The target is a (deoxy)nucleoside triphosphate pyrophosphohydrolase from Bacillota.

Target sequence: MKHLEVSAAILIYKDYLLCTQRGEGKYKYVSFKYEFPGGKIEPGESPKEALRRELFEEMDVDIKTENMQFFYTVNHKYPDFEVTMHSFFCPMKSDAFNLKEHIDYKWVDIDNIDSLDWAPADIPIVRELKKKGLYYSWEL

Starting minibinder sequence: MKLSEHKPEFRKALQEFQGRQEKAFAKKFPGASAEEELAFEQSIAAVVDVGFDAFDAAEAEEKRQQ

Modelled complex:
């Protein structure tokens, strides 16, 4: 079975999280689902380097790797592949972005984050966010 | 005083602690491999999880005594 290693961003601006919706794809179980944006870690990349590249490519957001904070690793088995997803808090300096691949987005606070139709692999991250909260400060 | 009233402050302190440890590791070991860095980050996150679990346990015990 194919195994993918991916990085995902918990994009935060003023207590709101940016959640993005997938378009139609190869697999029905993730098509049109909400997800934390990110993508595959390529050979020679660290998880944070891959995430920085993907955020810039997918949405014109550049977050330096030093401003990313590890949150949670999910191991999930889909019917056609397995995924290991490393998630990182990624504070945004503004609410500006430009979606190039996702079909929609929502800004949600922590109280409402579980209201979206999440891809299965992203659900454990949502649960951990509700448990731990977003109360942090670090220099940008 | 009830522990639940301090939970937001405790969460913030744990998350700030984690951030400080990650930044310190990156500064002290700039030659660390991606695998070493991730392993450190996961280890610090696990320590932080113990803190959350201990607080939750103490909060639950306080509630039982009320």
């Amino acid at each position: 079975m194919k195994h993918l290693e991916v990085s995902a961003a918990i994009l935060i601006y003023k207590d709101y999280l940016l959640c993005t919706q997938r378009g139609e794809g190869k697999y029905k179980y993730v098509s049109f689902k909400y997800e934390f944006p990110g993508g595959k870690i390529e050979p020679g990349e660290s998880p944070k380097e891959a995430l920085r590249r993907e955020l810039f490519e997918e949405m014109d957001v550049d977050i330096k790797t030093e401003n990313m904070q590890f949150f949670y690793t999910v191991n999930h088995k889909y019917p056609d592949f397995e995924v290991t997803m490393h998630s990182f808090f990624c504070p945004m300096k503004s609410d500006a972005f430009n979606l190039k691949e996702h079909i929609d987005y929502k800004w949600v606070d922590i109280d409402n984050i579980d209201s979206l139709d999440w891809a299965p692999a992203d659900i454990p991250i949502v649960r951990e966010l509700k448990k731990k909260g977003l109360y942090y400060s670090w220099e940008l | 005083m009830k522990l639940s009233e301090h939970k937001p402050e405790f969460r913030k302190a744990l998350q700030e602690f984690q951030g400080r440890q990650e930044k310190a590791f990156a500064k002290k070991f700039p030659g660390a491999s991606a695998e070493e860095e991730l392993a450190f980050e996961q280890s610090i996150a696990a320590v932080v999880d113990v803190g959350f679990d201990a607080f939750d346990a103490a909060e639950a015990e306080e509630k039982r005594q009320q």

All structures and effects on binding here are computed predictions, untested by experiment.

The mutant K12R/A34G/A45S behaves in the model as a greatly improved binder and becomes the incumbent. On the binder's first helix, Arg12 keeps the lysine's packing against target Tyr135 and adds a hydrogen bond to its backbone. On the second helix, Gly34 largely gives up contact with target Ser46, while Ser45 rests on target Phe70 as the alanine did. The new bond may help, but the three mutations share the credit.

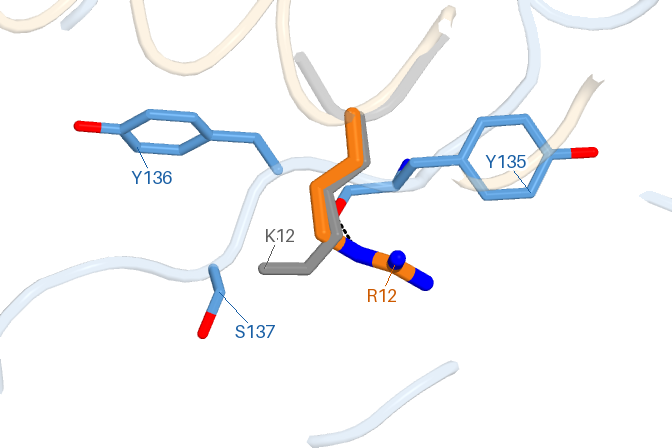
K12R beside target Tyr135, Tyr136 and Ser137, with the old side chain gray, the new one orange and target residues blue. Dashes in these pictures mark polar contacts in a single prediction; the text goes by what most predictions agree on, which may be fewer bonds.

Here's what Q15F does to this binder: it raises predicted affinity. The glutamine hydrogen-bonds to the target backbone at Gly133, Tyr135 and Tyr136. Phenylalanine trades those bonds for packing against target Phe71, Phe89, Lys132 and Tyr135, keeping its own backbone bond to Gln69. Burying a ring in this aromatic patch seems worth more than the polar contacts, and Phe15 is carried forward.

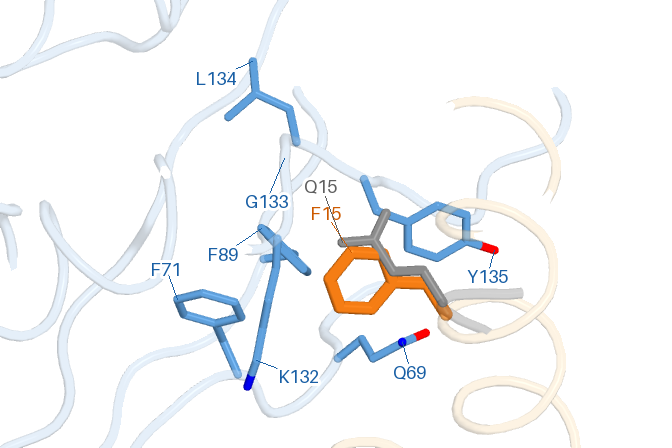
Q15F among target Gln69, Phe71, Phe89, Lys132 and Tyr135.

With E41L and F52T in place, the binder is predicted to roughly match the incumbent, so neither is kept. Leu41 exchanges a salt bridge to target Lys48 for packing against Lys48, Phe70 and Phe88, while Thr52 loses the phenylalanine's contact with target Lys132. A gain may offset a loss, or both may matter little.

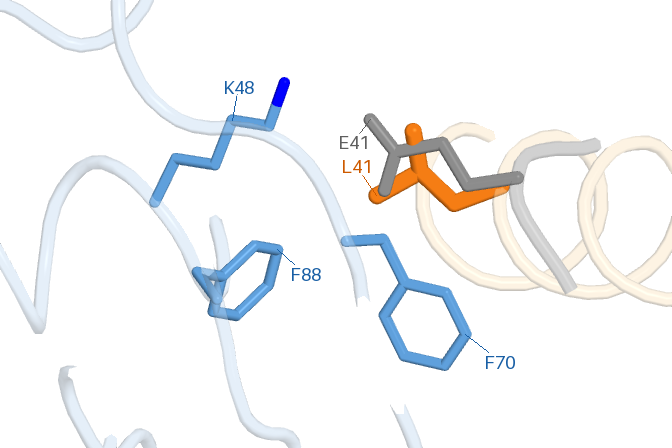
E41L with target Lys48, Phe70 and Phe88.

Two mutations are made to the binder, E16Q and D56N, and the computed outcome is a decline. Gln16 no longer packs against target Tyr135, Asn56 loses a marginal contact with target Lys131, and binder Asp53 loses its salt bridge to that lysine. Removing negative charge near the target's lysines is a plausible cause.

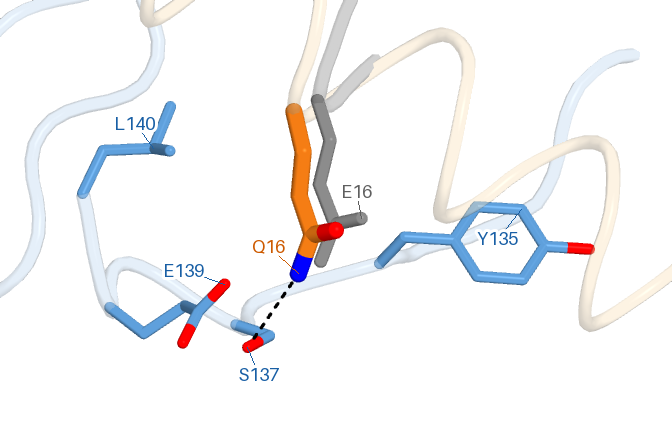
E16Q near target Tyr135, Ser137, Glu139 and Leu140.

With R11F and A13S, the binder is expected to hold the target more tightly, and both join the incumbent. Arg11 hydrogen-bonds to the backbone of target Lys131 and Lys132, whereas Phe11 lies against Lys132 and Tyr135. Nearby, binder Pro8 regains contact with Tyr135, Arg12 bonds to its backbone, and Phe15 shifts toward target Tyr136. Residue 13 makes no lasting contact either way, so the new ring is the likelier contributor, though it is not tested alone.

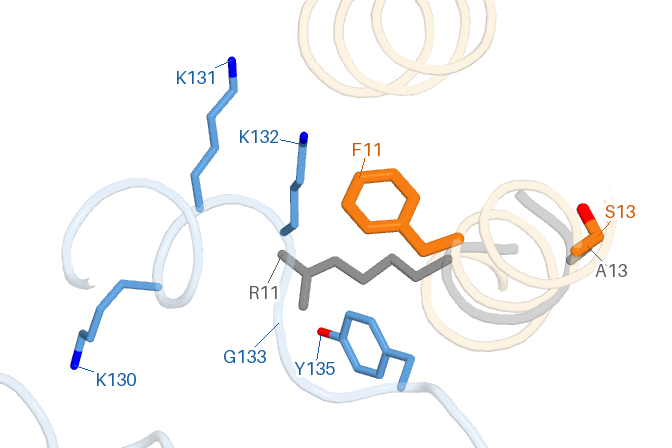
R11F and A13S with target Lys131, Lys132 and Tyr135.

The mutant Q18V/L38H/Q42W is modelled as a severely compromised binder. In the incumbent, Gln18 bonds to the backbone of target Phe70, Leu38 nestles against Pro47, Phe70 and His86, and Gln42 bonds to target Thr73. The mutant cannot be placed reliably, so lost hydrogen bonds and crowding around Phe70 are only guesses.

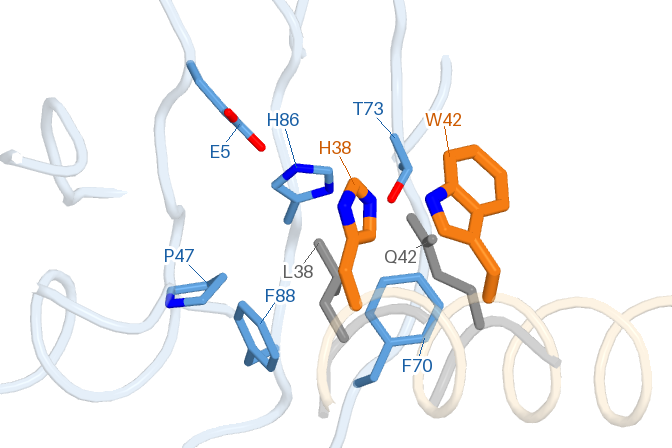
Q42W and L38H overlaid on the incumbent's pose, near target Pro47, Phe70, Thr73 and His86.

Here's what Q18F, F52H and D56Y do together: they sharply lower predicted affinity. Phe18 packs against target Gln69 and Phe70 but cannot make the glutamine's bond to the Phe70 backbone. His52 stays on target Lys132, and Tyr56 gains a bond to the Lys131 backbone. Binder Phe15, however, loses its bond to Gln69 and its contact with Lys132, which suggests that the first helix is less well seated.

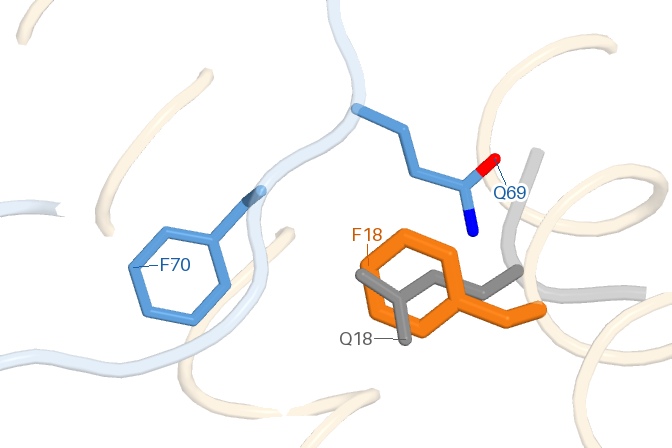
Q18F beside target Gln69 and Phe70.

E22R, E37F and L38M are evaluated together, and the prediction is strongly unfavorable. No dependable bound arrangement emerges. The incumbent's Glu22 pairs with target Lys48 and hydrogen-bonds to the Phe70 backbone, so an arginine there could turn attraction into repulsion. The other two mutations may add to the damage.

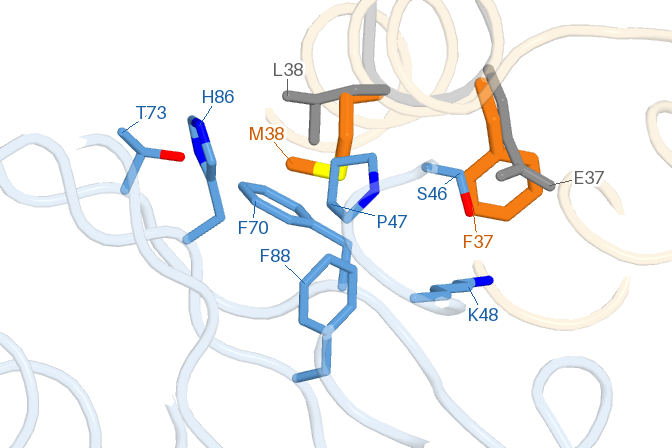
L38M and E37F overlaid on the incumbent's pose, near target Ser46, Pro47, Lys48, Phe70 and His86.

The reversion S45A behaves in the model as about equivalent to the incumbent, which keeps its serine. Either small side chain sits against target Phe70. The hydroxyl therefore looks dispensable, hinting that the first mutant's gain comes from position 12, position 34 or both.

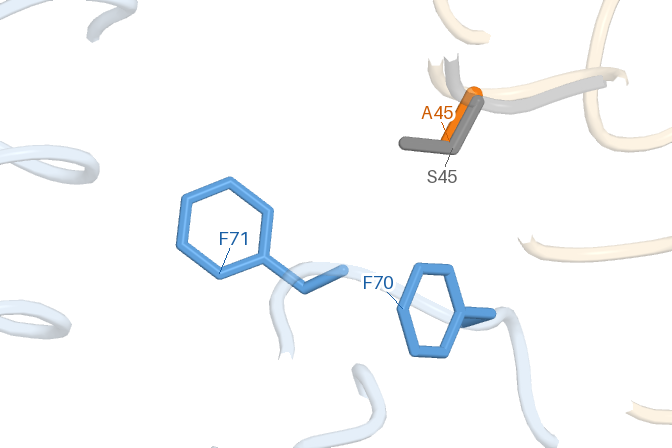
S45A beside target Phe70 and Phe71.

What E22K, F52L and D53E do to this binder is lower its computed affinity steeply. Lys22 gives up the salt bridge to target Lys48 and the bond to Phe70, reaching instead for the backbone of target Glu66 and Met68. Leu52 still meets target Lys132, but Glu53 fails to keep the aspartate's salt bridge to Lys131. Charge reversal at position 22 is again a suspect, though not the only one.

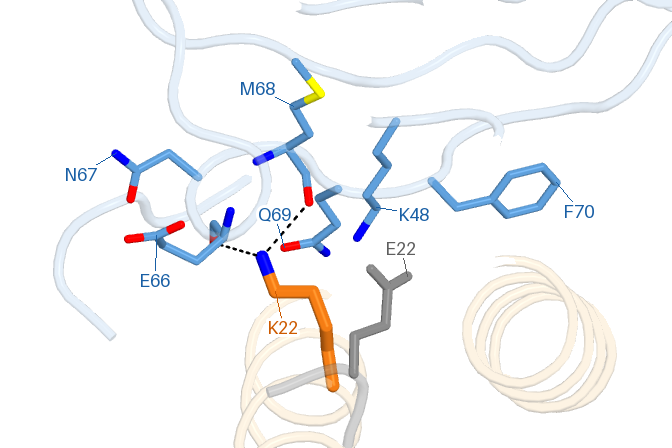
E22K with target Lys48, Glu66, Met68 and Phe70.

With L38H alone in place, the binder is predicted to underperform the incumbent. Histidine touches the same target residues as leucine, Pro47, Phe70 and His86, and even adds a hydrogen bond to His86. The contacts do not explain the loss, although partly burying a polar ring may cost more than that bond returns.

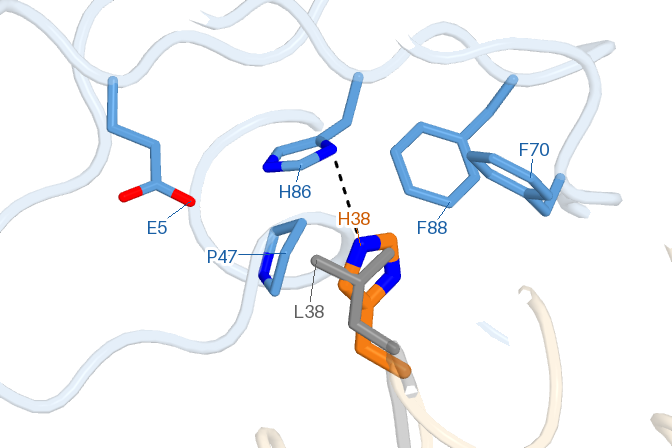
L38H among target Pro47, Phe70, His86 and Phe88.

The binder next receives R12V, F15M and Q42F, and the modelled outcome is a large decline. Val12 loses the arginine's bond and packing at target Tyr135. Met15 still reaches target Phe89 and Tyr136 but not Lys132, and Phe42 touches target Thr73 without hydrogen-bonding to it. Each site gives something up, so the losses may be cumulative.

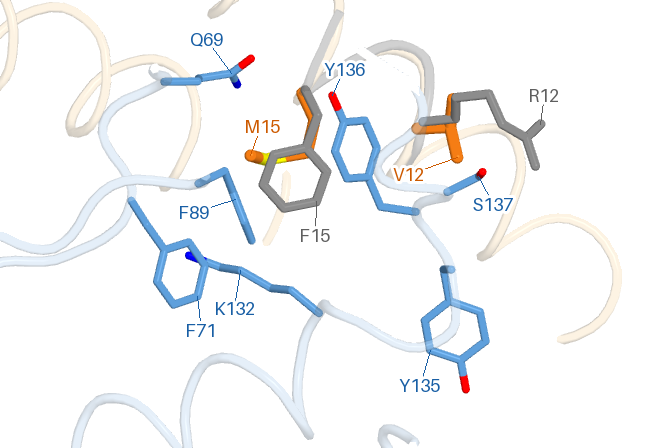
F15M and R12V with target Phe89, Lys132, Tyr135 and Tyr136.

With F11Y, D49S and E62Q, the binder is expected to bind less tightly. Tyr11 keeps the phenylalanine's partners, and residue 62 stays clear of the target. Ser49 escapes the like charge of target Glu128 but sacrifices a salt bridge to Lys132, possibly a poor trade. Binder Arg12 also loses its bond to target Tyr135.

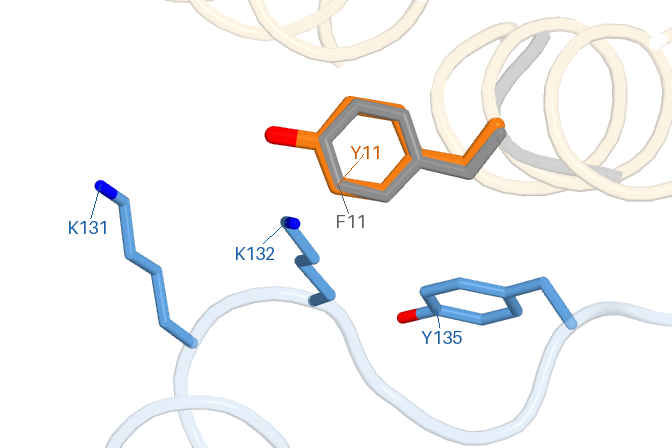
F11Y beside target Lys131, Lys132 and Tyr135.

E22L, G34L and E37W are assessed as a set, and the computed verdict is strongly unfavorable. Leu34 now contacts target Glu5 and Pro47, and Trp37 lies against Pro47, Phe70 and His86. Leu22 touches Phe70 but has none of the glutamate's polar bonds, and binder Gln18 and Lys23 lose their bonds to the target backbone. Added hydrophobic contact apparently cannot replace this polar network.

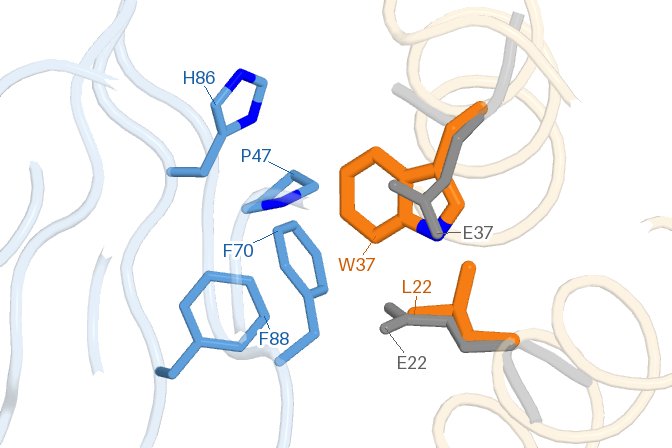
E22L and E37W with target Pro47, Phe70, His86 and Phe88, the incumbent overlaid on the mutant's pose.

The mutant F15S/G34I/D53Q is predicted to be a much weaker binder. Ser15 adds a hydrogen bond to target Gln69 but no longer reaches Phe89 or Lys132, and neighboring binder residues Phe11 and Arg12 lose contacts too. Gln53 drops the salt bridge to target Lys131, while Ile34 gains packing along target Gly44 to Ser46. Given the earlier benefit of Q15F alone, losing that ring probably matters.

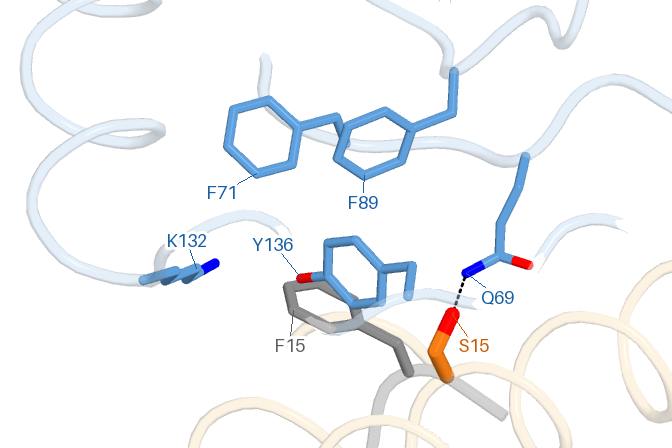
F15S among target Gln69, Phe71, Phe89, Lys132 and Tyr136.

Here's what L38T does: it lowers modelled affinity. The shorter, more polar threonine only grazes target Pro47 and His86 and loses Phe70 altogether. Together with L38H, this suggests that the site prefers a nonpolar side chain with leucine's reach.

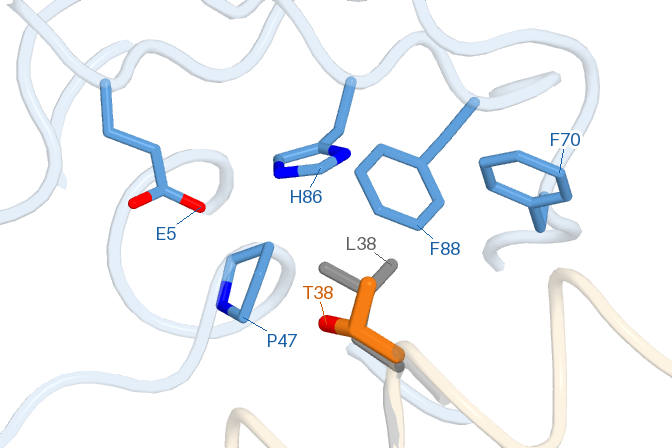
L38T among target Pro47, Phe70, His86 and Phe88.

With K23G, E41R and Q42M in place, the binder is predicted to fall far short of the incumbent, and its position on the target is uncertain. The mutations remove Lys23's bond to the backbone of target Glu66, Glu41's salt bridge to target Lys48 and Gln42's bond to target Thr73. Since the mutant containing E41L tolerates losing that salt bridge, the trouble more likely lies in a positive charge near Lys48, or in the other mutations, including a helix-weakening glycine.

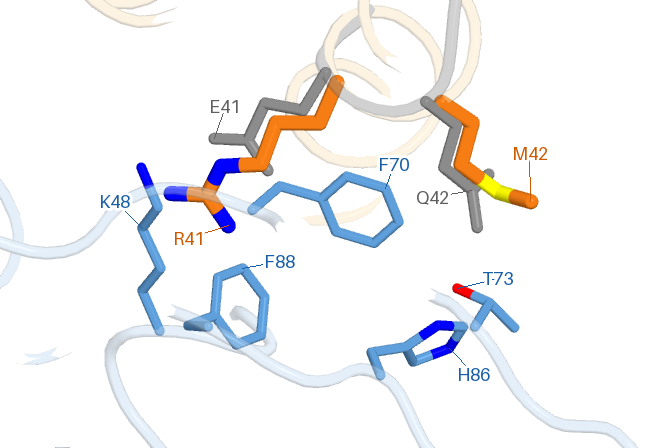
E41R and Q42M overlaid on the incumbent's pose, near target Lys48, Phe70 and Thr73.

The best design overall carries R11F, K12R, A13S, Q15F, A34G and A45S. It is predicted to bind far better than the start, with a confidently modelled interface.

Final sequence: MKLSEHKPEFFRSLFEFQGRQEKAFAKKFPGASGEEELAFEQSISAVVDVGFDAFDAAEAEEKRQQ

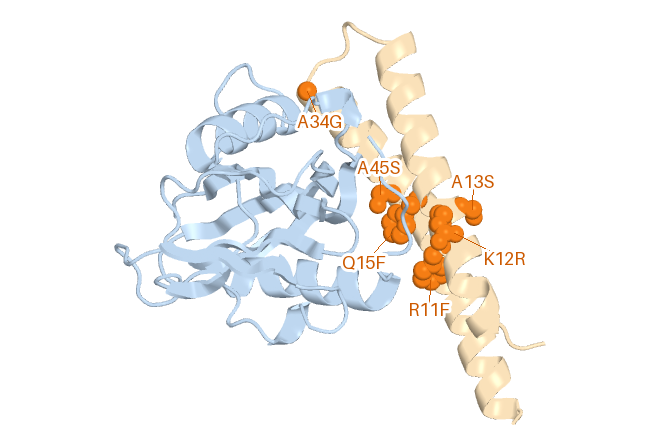
The final complex, with the target pale blue, the binder pale orange and side chains that differ from the start as orange spheres.

Against this target, the predictions favor phenylalanine at binder position 15, facing target Phe89, Lys132 and Tyr136, and leucine at 38, against target Pro47, Phe70 and His86. Single mutations support both choices. Combined mutants also point to Phe11 and Arg12 beside target Tyr135, and position 45 accepts either alanine or serine.

Around this packing, the models appear to favor keeping the polar contacts, though none is tested alone: binder Glu22 with target Lys48, Gln18 with the Phe70 backbone, Gln42 with Thr73, and Asp49 and Asp53 with Lys132 and Lys131. They argue against small or polar side chains at 15, polar ones at 38, positive charge at 22 or 41, and trading the hydrogen bonds around target Phe70 for hydrophobic bulk.